# Substitutions in a minibinder against a metalloregulation DNA-binding stress protein

The target is a metalloregulation DNA-binding stress protein from Bacillales.

Target sequence: MNLENVLNQQIADFNVLYTKLHRFHWYVKGPQFFTLHEKFEEFYNETADYIDEYAERLLAIGGSPIATMKQFLQAATLSEDGNEQTSKRVKKW

Starting binder sequence: DDDDDDDESKSKKGEVKELKRELVNLLKKIKKALMEIIKLAKEAGQDGIARVVEEILDVLFKNEEEI

Every complex described here is a computed model, and every binding outcome is a prediction rather than a measurement.

## 1. E66K

With E66K, predicted binding is about the same as for the starting design, which remains the parent. E66, in the binder's second helix, has no stable partner on the target, and K66 only grazes target V6 and Q9. So little contact may explain why reversing the charge is tolerated.

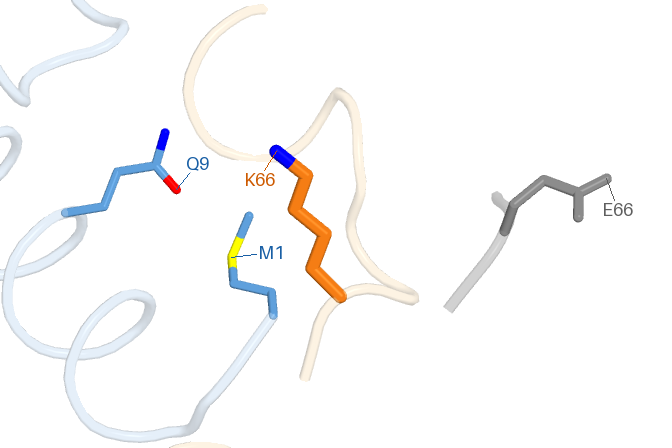
E66K near target M1 and Q9, with the old binder overlaid on the new pose, the old side chain in gray, the new one in orange and target residues in blue. Here and below, any dashes link polar atoms that lie close in one sampled model; the text counts only contacts that most of the models share.

## 2. V52E

V52E gives a poorer predicted binder and is not kept. The valine, in helix 2, rests against target F24 and R89. Glutamate still reaches F24 and forms a salt bridge with target R23, but it loses R89, and contacts along the binder's first helix shift. The new ion pair apparently does not make up for placing a charge beside an aromatic surface.

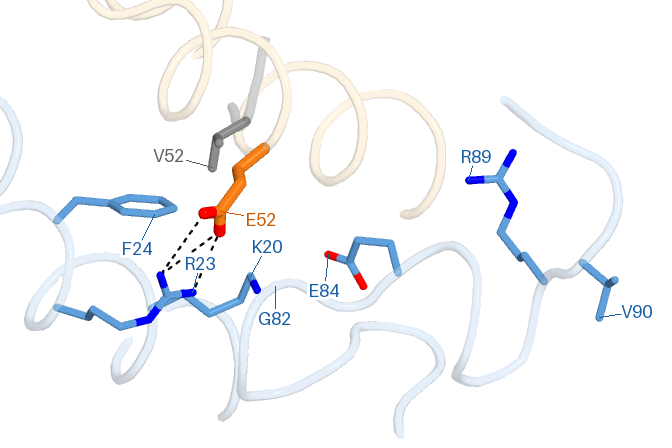
V52E among target residues including R23, F24 and R89.

## 3. A41H, E55F and I56L

The design carrying A41H, E55F and I56L is a far poorer predicted binder, so the parent stands. In the parent, A41 in helix 1 lightly touches target L36. In helix 2, E55 pairs with target R89 despite the like charge of target E84 nearby, and I56 lies against target K20, F24 and L78. Phenylalanine cannot keep the salt bridge, but the new complex is not modeled reliably, and no single substitution can be blamed.

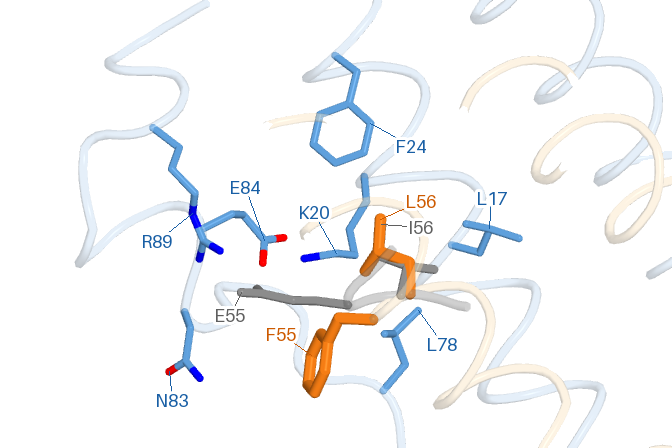
I56L and E55F overlaid on the parent's pose, near target K20, F24, L78, E84 and R89.

## 4. L27E

L27E makes the design a poorer predicted binder and is dropped. The leucine in helix 1 contacts target Q10, whereas glutamate finds no lasting partner. Elsewhere, binder V16 gains target L3 and binder I56 gains target L17, while binder I49 loses target W93. A likely cost is a carboxylate near the interface with nothing to pair with.

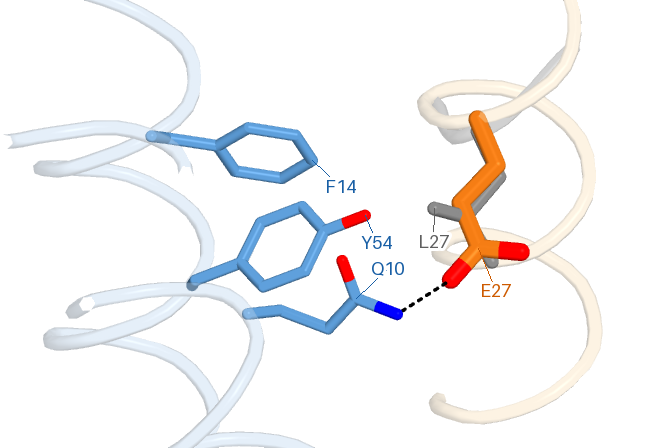
L27E with target Q10, F14 and Y54.

## 5. Q46E

A far poorer predicted binder results from Q46E, and the parent is retained. Q46, in the loop between the binder's helices, hydrogen-bonds to the backbone of target K29 and P31 and nestles against target P31 and L36. Glutamate has nearly the same shape but lacks the amide NH₂ that can donate to backbone carbonyls. That loss, along with the added charge, plausibly explains why the design has no dependable placement on the target.

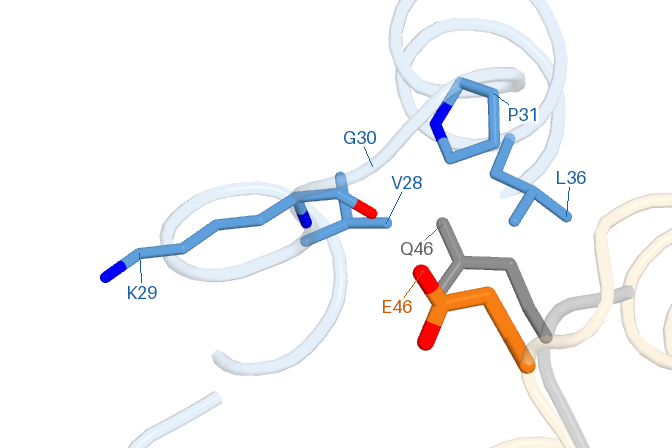
Q46E beside target V28, K29, G30, P31 and L36.

## 6. Q46N

The Q46N design is a poorer predicted binder and is set aside. Asparagine keeps the amide but is one methylene shorter. It only brushes target K29 and W93, and the backbone hydrogen bonds disappear. This loop position seems to need glutamine's reach as well as its chemistry.

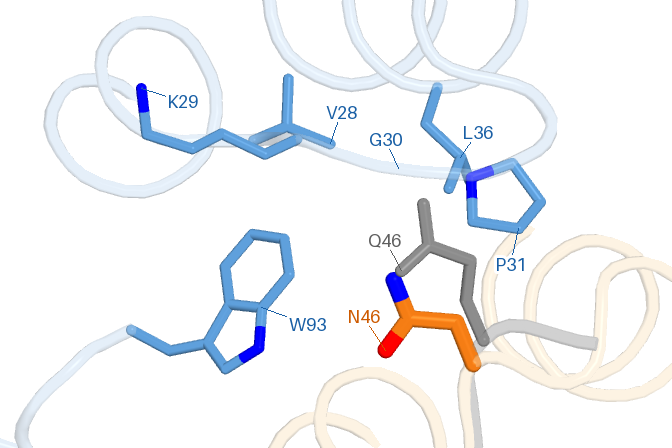
Q46N with the target's V28–P31 loop, L36 and W93.

## 7. L23E, K29G and L60I

Together, L23E, K29G and L60I yield a far poorer predicted binder, and none is kept. The parent's L23 sits against target L7 and Y54, its K29 against target Y50, and its L60 against target D13 and L78. The new binding geometry is uncertain. A charge in a hydrophobic patch and a flexible glycine within helix 1 could both hurt, but the three effects cannot be separated.

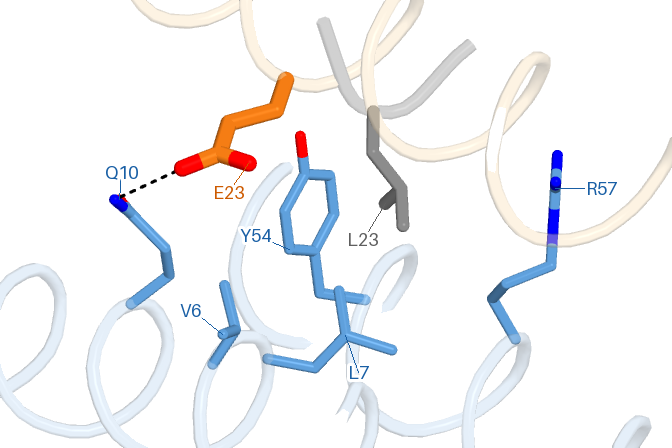
L23E amid target V6, L7, Q10, Y54 and R57.

## 8. K29L, Q46D and R51P

Combining K29L, Q46D and R51P produces a far poorer predicted binder, leaving the parent in place. Binder K29 normally contacts target Y50, binder Q46 holds the target loop, and binder R51 contacts target R89. No trustworthy complex emerges. The aspartate side chain cannot donate glutamine's hydrogen bonds, and proline may distort helix 2, though neither is tested alone.

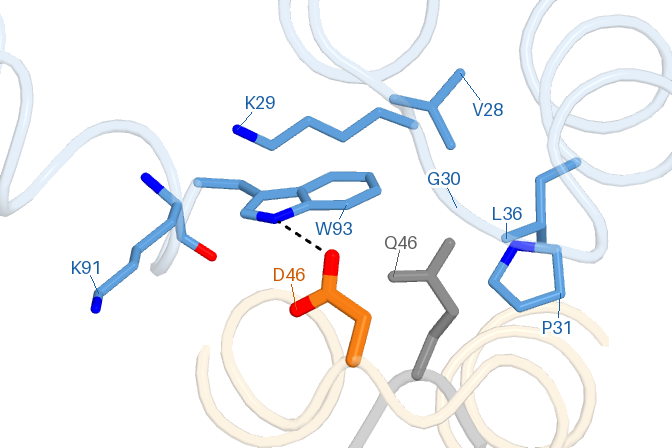
Q46D near target residues including K29, P31, L36 and W93.

## 9. V53A

V53A is a far poorer predicted binder than the parent and is discarded. V53, in helix 2, makes no persistent contact with the target, and the alanine design cannot be placed with confidence, so contacts do not explain the result. The valine may support the packing between the binder's own helices.

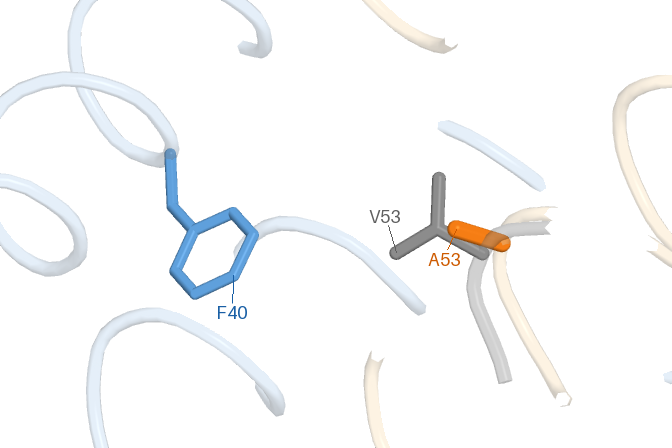
V53A with target F40.

## 10. L27F, Q46M and V59A

With L27F, Q46M and V59A, the design becomes a far poorer predicted binder and goes no further. In the parent, L27 meets target Q10, Q46 bonds to the target loop, and V59 covers target T77 and L78. The new contacts cannot be assigned reliably. Losing the amide fits the earlier results at position 46, although the bulkier F27 and smaller A59 may contribute.

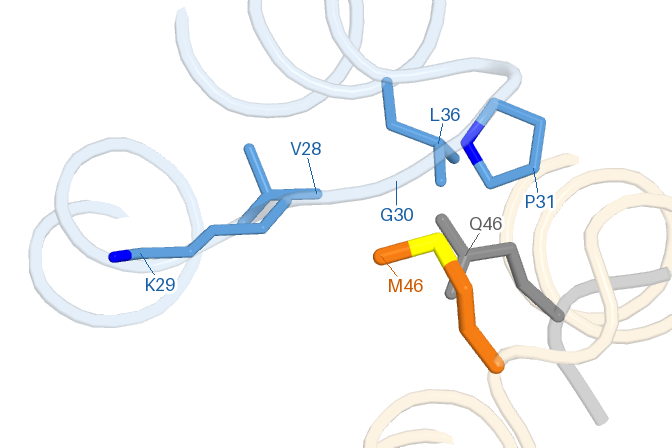
Q46M alongside the target's V28–P31 loop and L36.

## 11. L19W, L23F and I30L

L19W, L23F and I30L make a far poorer predicted binder, and the parent is unchanged. All lie in helix 1, where L19 contacts target R57, L23 contacts target L7 and Y54, and I30 contacts target F14 and Y50. The replacements are all hydrophobic, yet no convincing bound arrangement is found. This suggests that size and shape matter somewhere along this face.

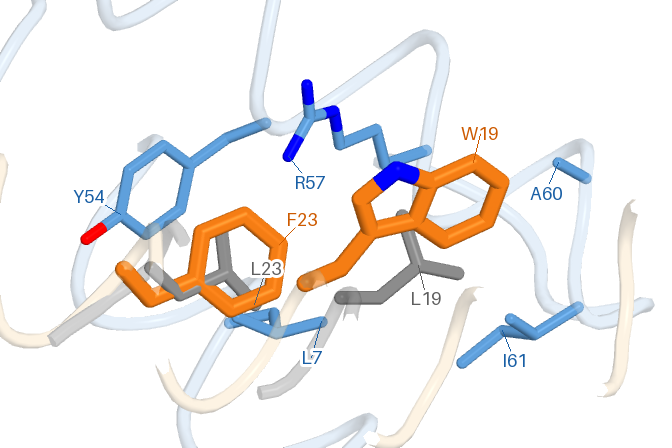
L23F and L19W with target L7, Y54, R57, A60 and I61.

## 12. L60F

L60F gives a better predicted binder, which becomes the parent. The leucine in helix 2 touches target D13 and L78; phenylalanine keeps both and extends to target F14 and L17. The larger ring probably fills this hydrophobic patch more completely. Binder N63 also gains a hydrogen bond to target Q10, and binder I30 reaches target F43, while binder L27 and K29 lose their contacts with target Q10 and Y50.

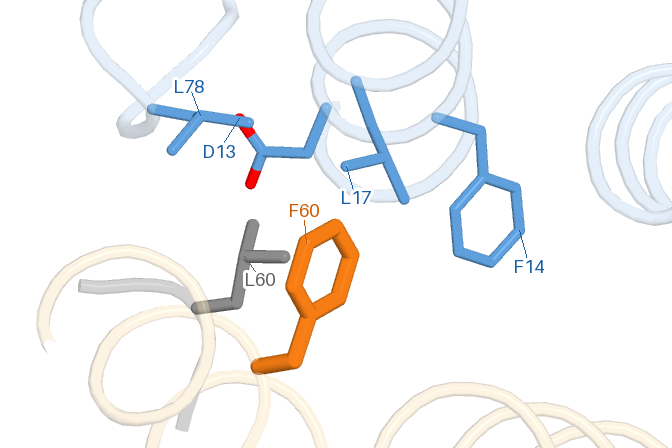
L60F among target D13, F14, L17 and L78.

## 13. I49A, I56V and V59A

Against the L60F parent, the design with I49A, I56V and V59A is a far poorer predicted binder and is dropped. In that parent, I49 skims target V28 and F40, I56 meets target K20, F24 and L78, and V59 also meets L78. Each substitution shortens a helix 2 side chain. Their combined loss of nonpolar surface may be why no reliable complex is obtained.

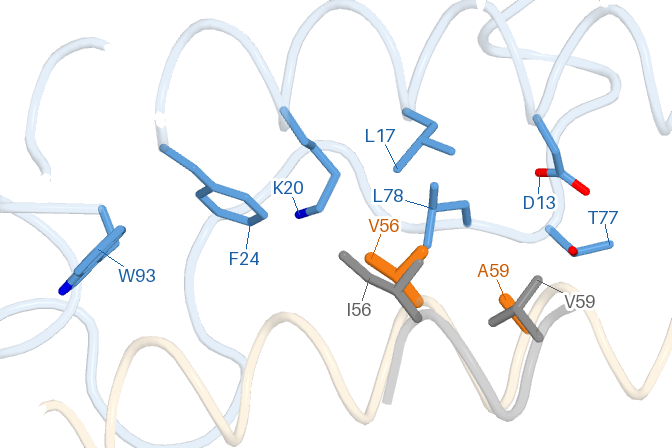
I56V and V59A near target residues including K20, F24, T77 and L78.

## 14. F60I

A poorer predicted binder comes from F60I, so phenylalanine stays. The ring lies against target D13, F14, L17 and L78, whereas isoleucine makes only glancing contact with F14, L17 and L78. Binder N63 also loses its hydrogen bond to target Q10. Like leucine, isoleucine seems to fill this site less well than an aromatic ring.

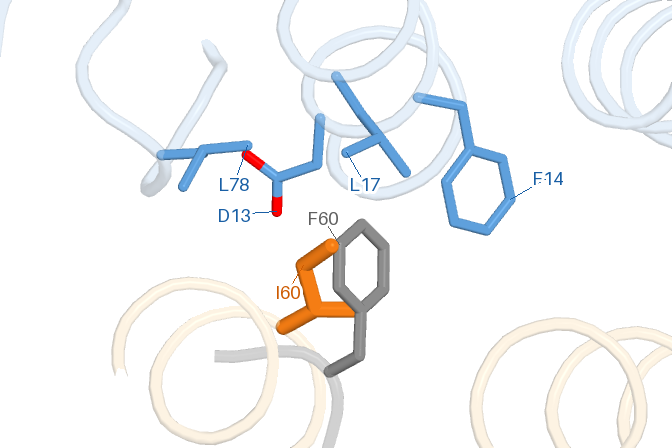
F60I with target D13, F14, L17 and L78.

## 15. Q46V

Q46V leaves a far poorer predicted binder and is not carried forward. Valine's short, nonpolar side chain cannot reproduce glutamine's hydrogen bonds to the backbone of target K29 and P31, and the binder's position becomes uncertain. Taken with Q46E and Q46N, this points to a need for a long, neutral hydrogen-bond donor.

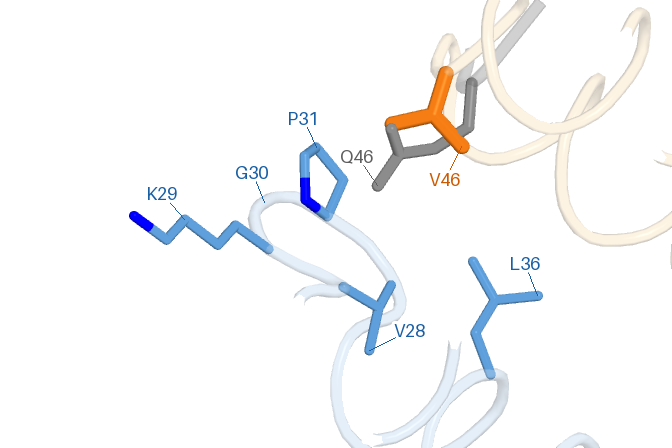
Q46V beside target V28, K29, G30, P31 and L36.

## 16. K31I

The K31I design is a better predicted binder and takes over as parent, retaining L60F. Neither lysine nor isoleucine at this helix 1 position keeps contact with the target. Elsewhere, the hydrogen bond between binder N63 and target Q10 switches to a backbone one, and binder F60 loses target L78. These shifts do not explain the gain, which might arise within the binder's own fold.

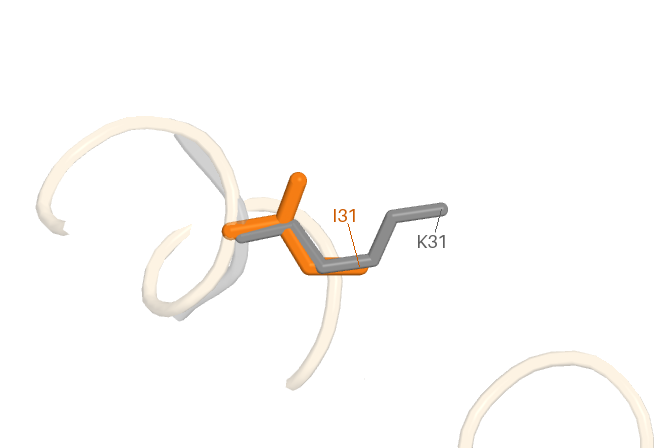
K31I, with no target residue close enough to be drawn.

## 17. L26E

L26E turns the parent into a far poorer predicted binder and is rejected. The leucine in helix 1 lies across target Y50, E53 and Y54. Glutamate loses Y54 and brings its negative charge close to E53. Repulsion and reduced hydrophobic packing probably outweigh the contacts gained elsewhere, such as binder L19 with target I61.

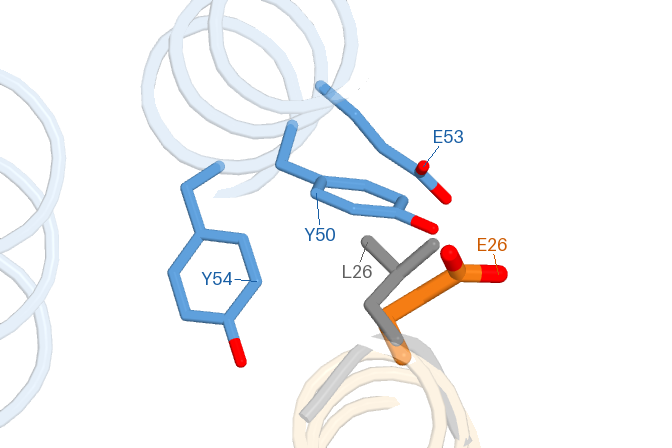
L26E with target Y50, E53 and Y54.

## 18. L26I, G48K and I49L

L26I, G48K and I49L together give a better predicted binder, and all three enter the parent. Binder I26 keeps leucine's contacts with target Y50, E53 and Y54 and adds target F14. In helix 2, K48 lies against target W93, where glycine had no stable partner. Binder L49 settles against target F40 and W93, replacing isoleucine's marginal contacts with target V28, L36 and F40.

Binder E22 and L23 also gain packing against target R57, while binder Q46 loses its packing against target P31. Closer fit along both helices may explain the gain, but no substitution can take individual credit.

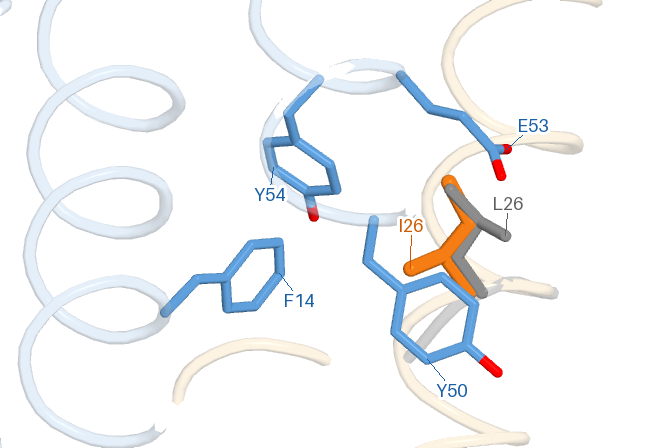
L26I among target F14, Y50, E53 and Y54.

## 19. K12Y

K12Y is a comparable predicted binder, and the parent is kept. K12, early in helix 1, has no regular target contact, and tyrosine only just reaches target I61. Binder E22 also loses its packing against target R57. Position 12 appears too peripheral for the ring to add much.

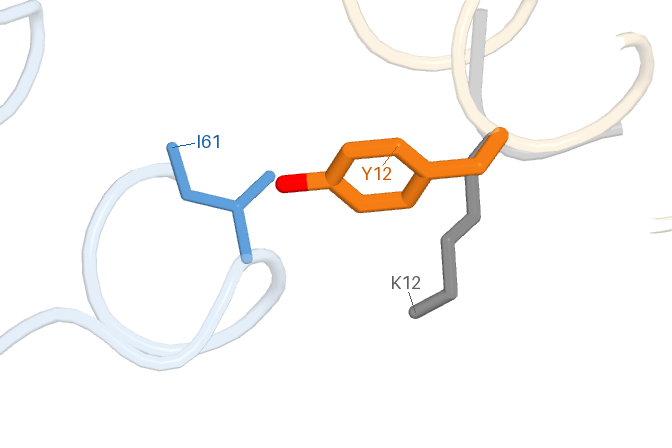
K12Y near target I61.

## The final design and what the target favors

Design 18 is the best overall, carrying L26I, K31I, G48K, I49L and L60F. It is a far better predicted binder than the starting design, and its interface is modeled with confidence.

Final binder sequence: DDDDDDDESKSKKGEVKELKRELVNILKKIIKALMEIIKLAKEAGQDKLARVVEEILDVFFKNEEEI

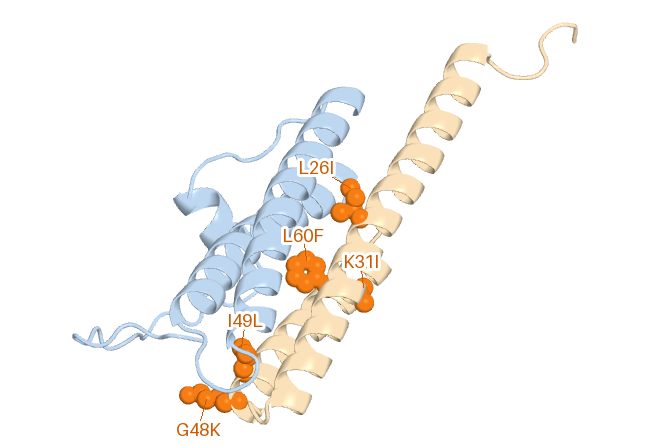
The final complex, with the target in pale blue, the binder in pale orange and side chains that differ from the start as orange spheres.

Along binder helix 1, the predictions favor an aliphatic face. L23, I26, L27 and I30 cover target L7, F14, Y50 and Y54, while binder A33, L34 and I37 gather around target F43. Binder E22 and E36 flank this face with salt bridges to target R57 and K39, although neither is varied here.

In the binder's loop, glutamine is favored at position 46, apparently because its amide can reach the backbone of target K29 and P31. Every replacement tried there gives a poorer predicted binder.

Along helix 2, the predictions favor an aromatic ring at position 60, against target F14 and L17. The best design also keeps nonpolar V52, I56 and V59 over target F24 and L78. Binder K48 and L49 engage target W93, though their benefit is seen only together with L26I. Away from the interface, valine is favored over alanine at binder position 53, and isoleucine over lysine at 31.

The predictions argue against glutamate at binder positions 26, 27 and 52, even where it forms a salt bridge. They also disfavor shrinking several helix 2 side chains at once, and giving up the glutamine that holds the target's loop.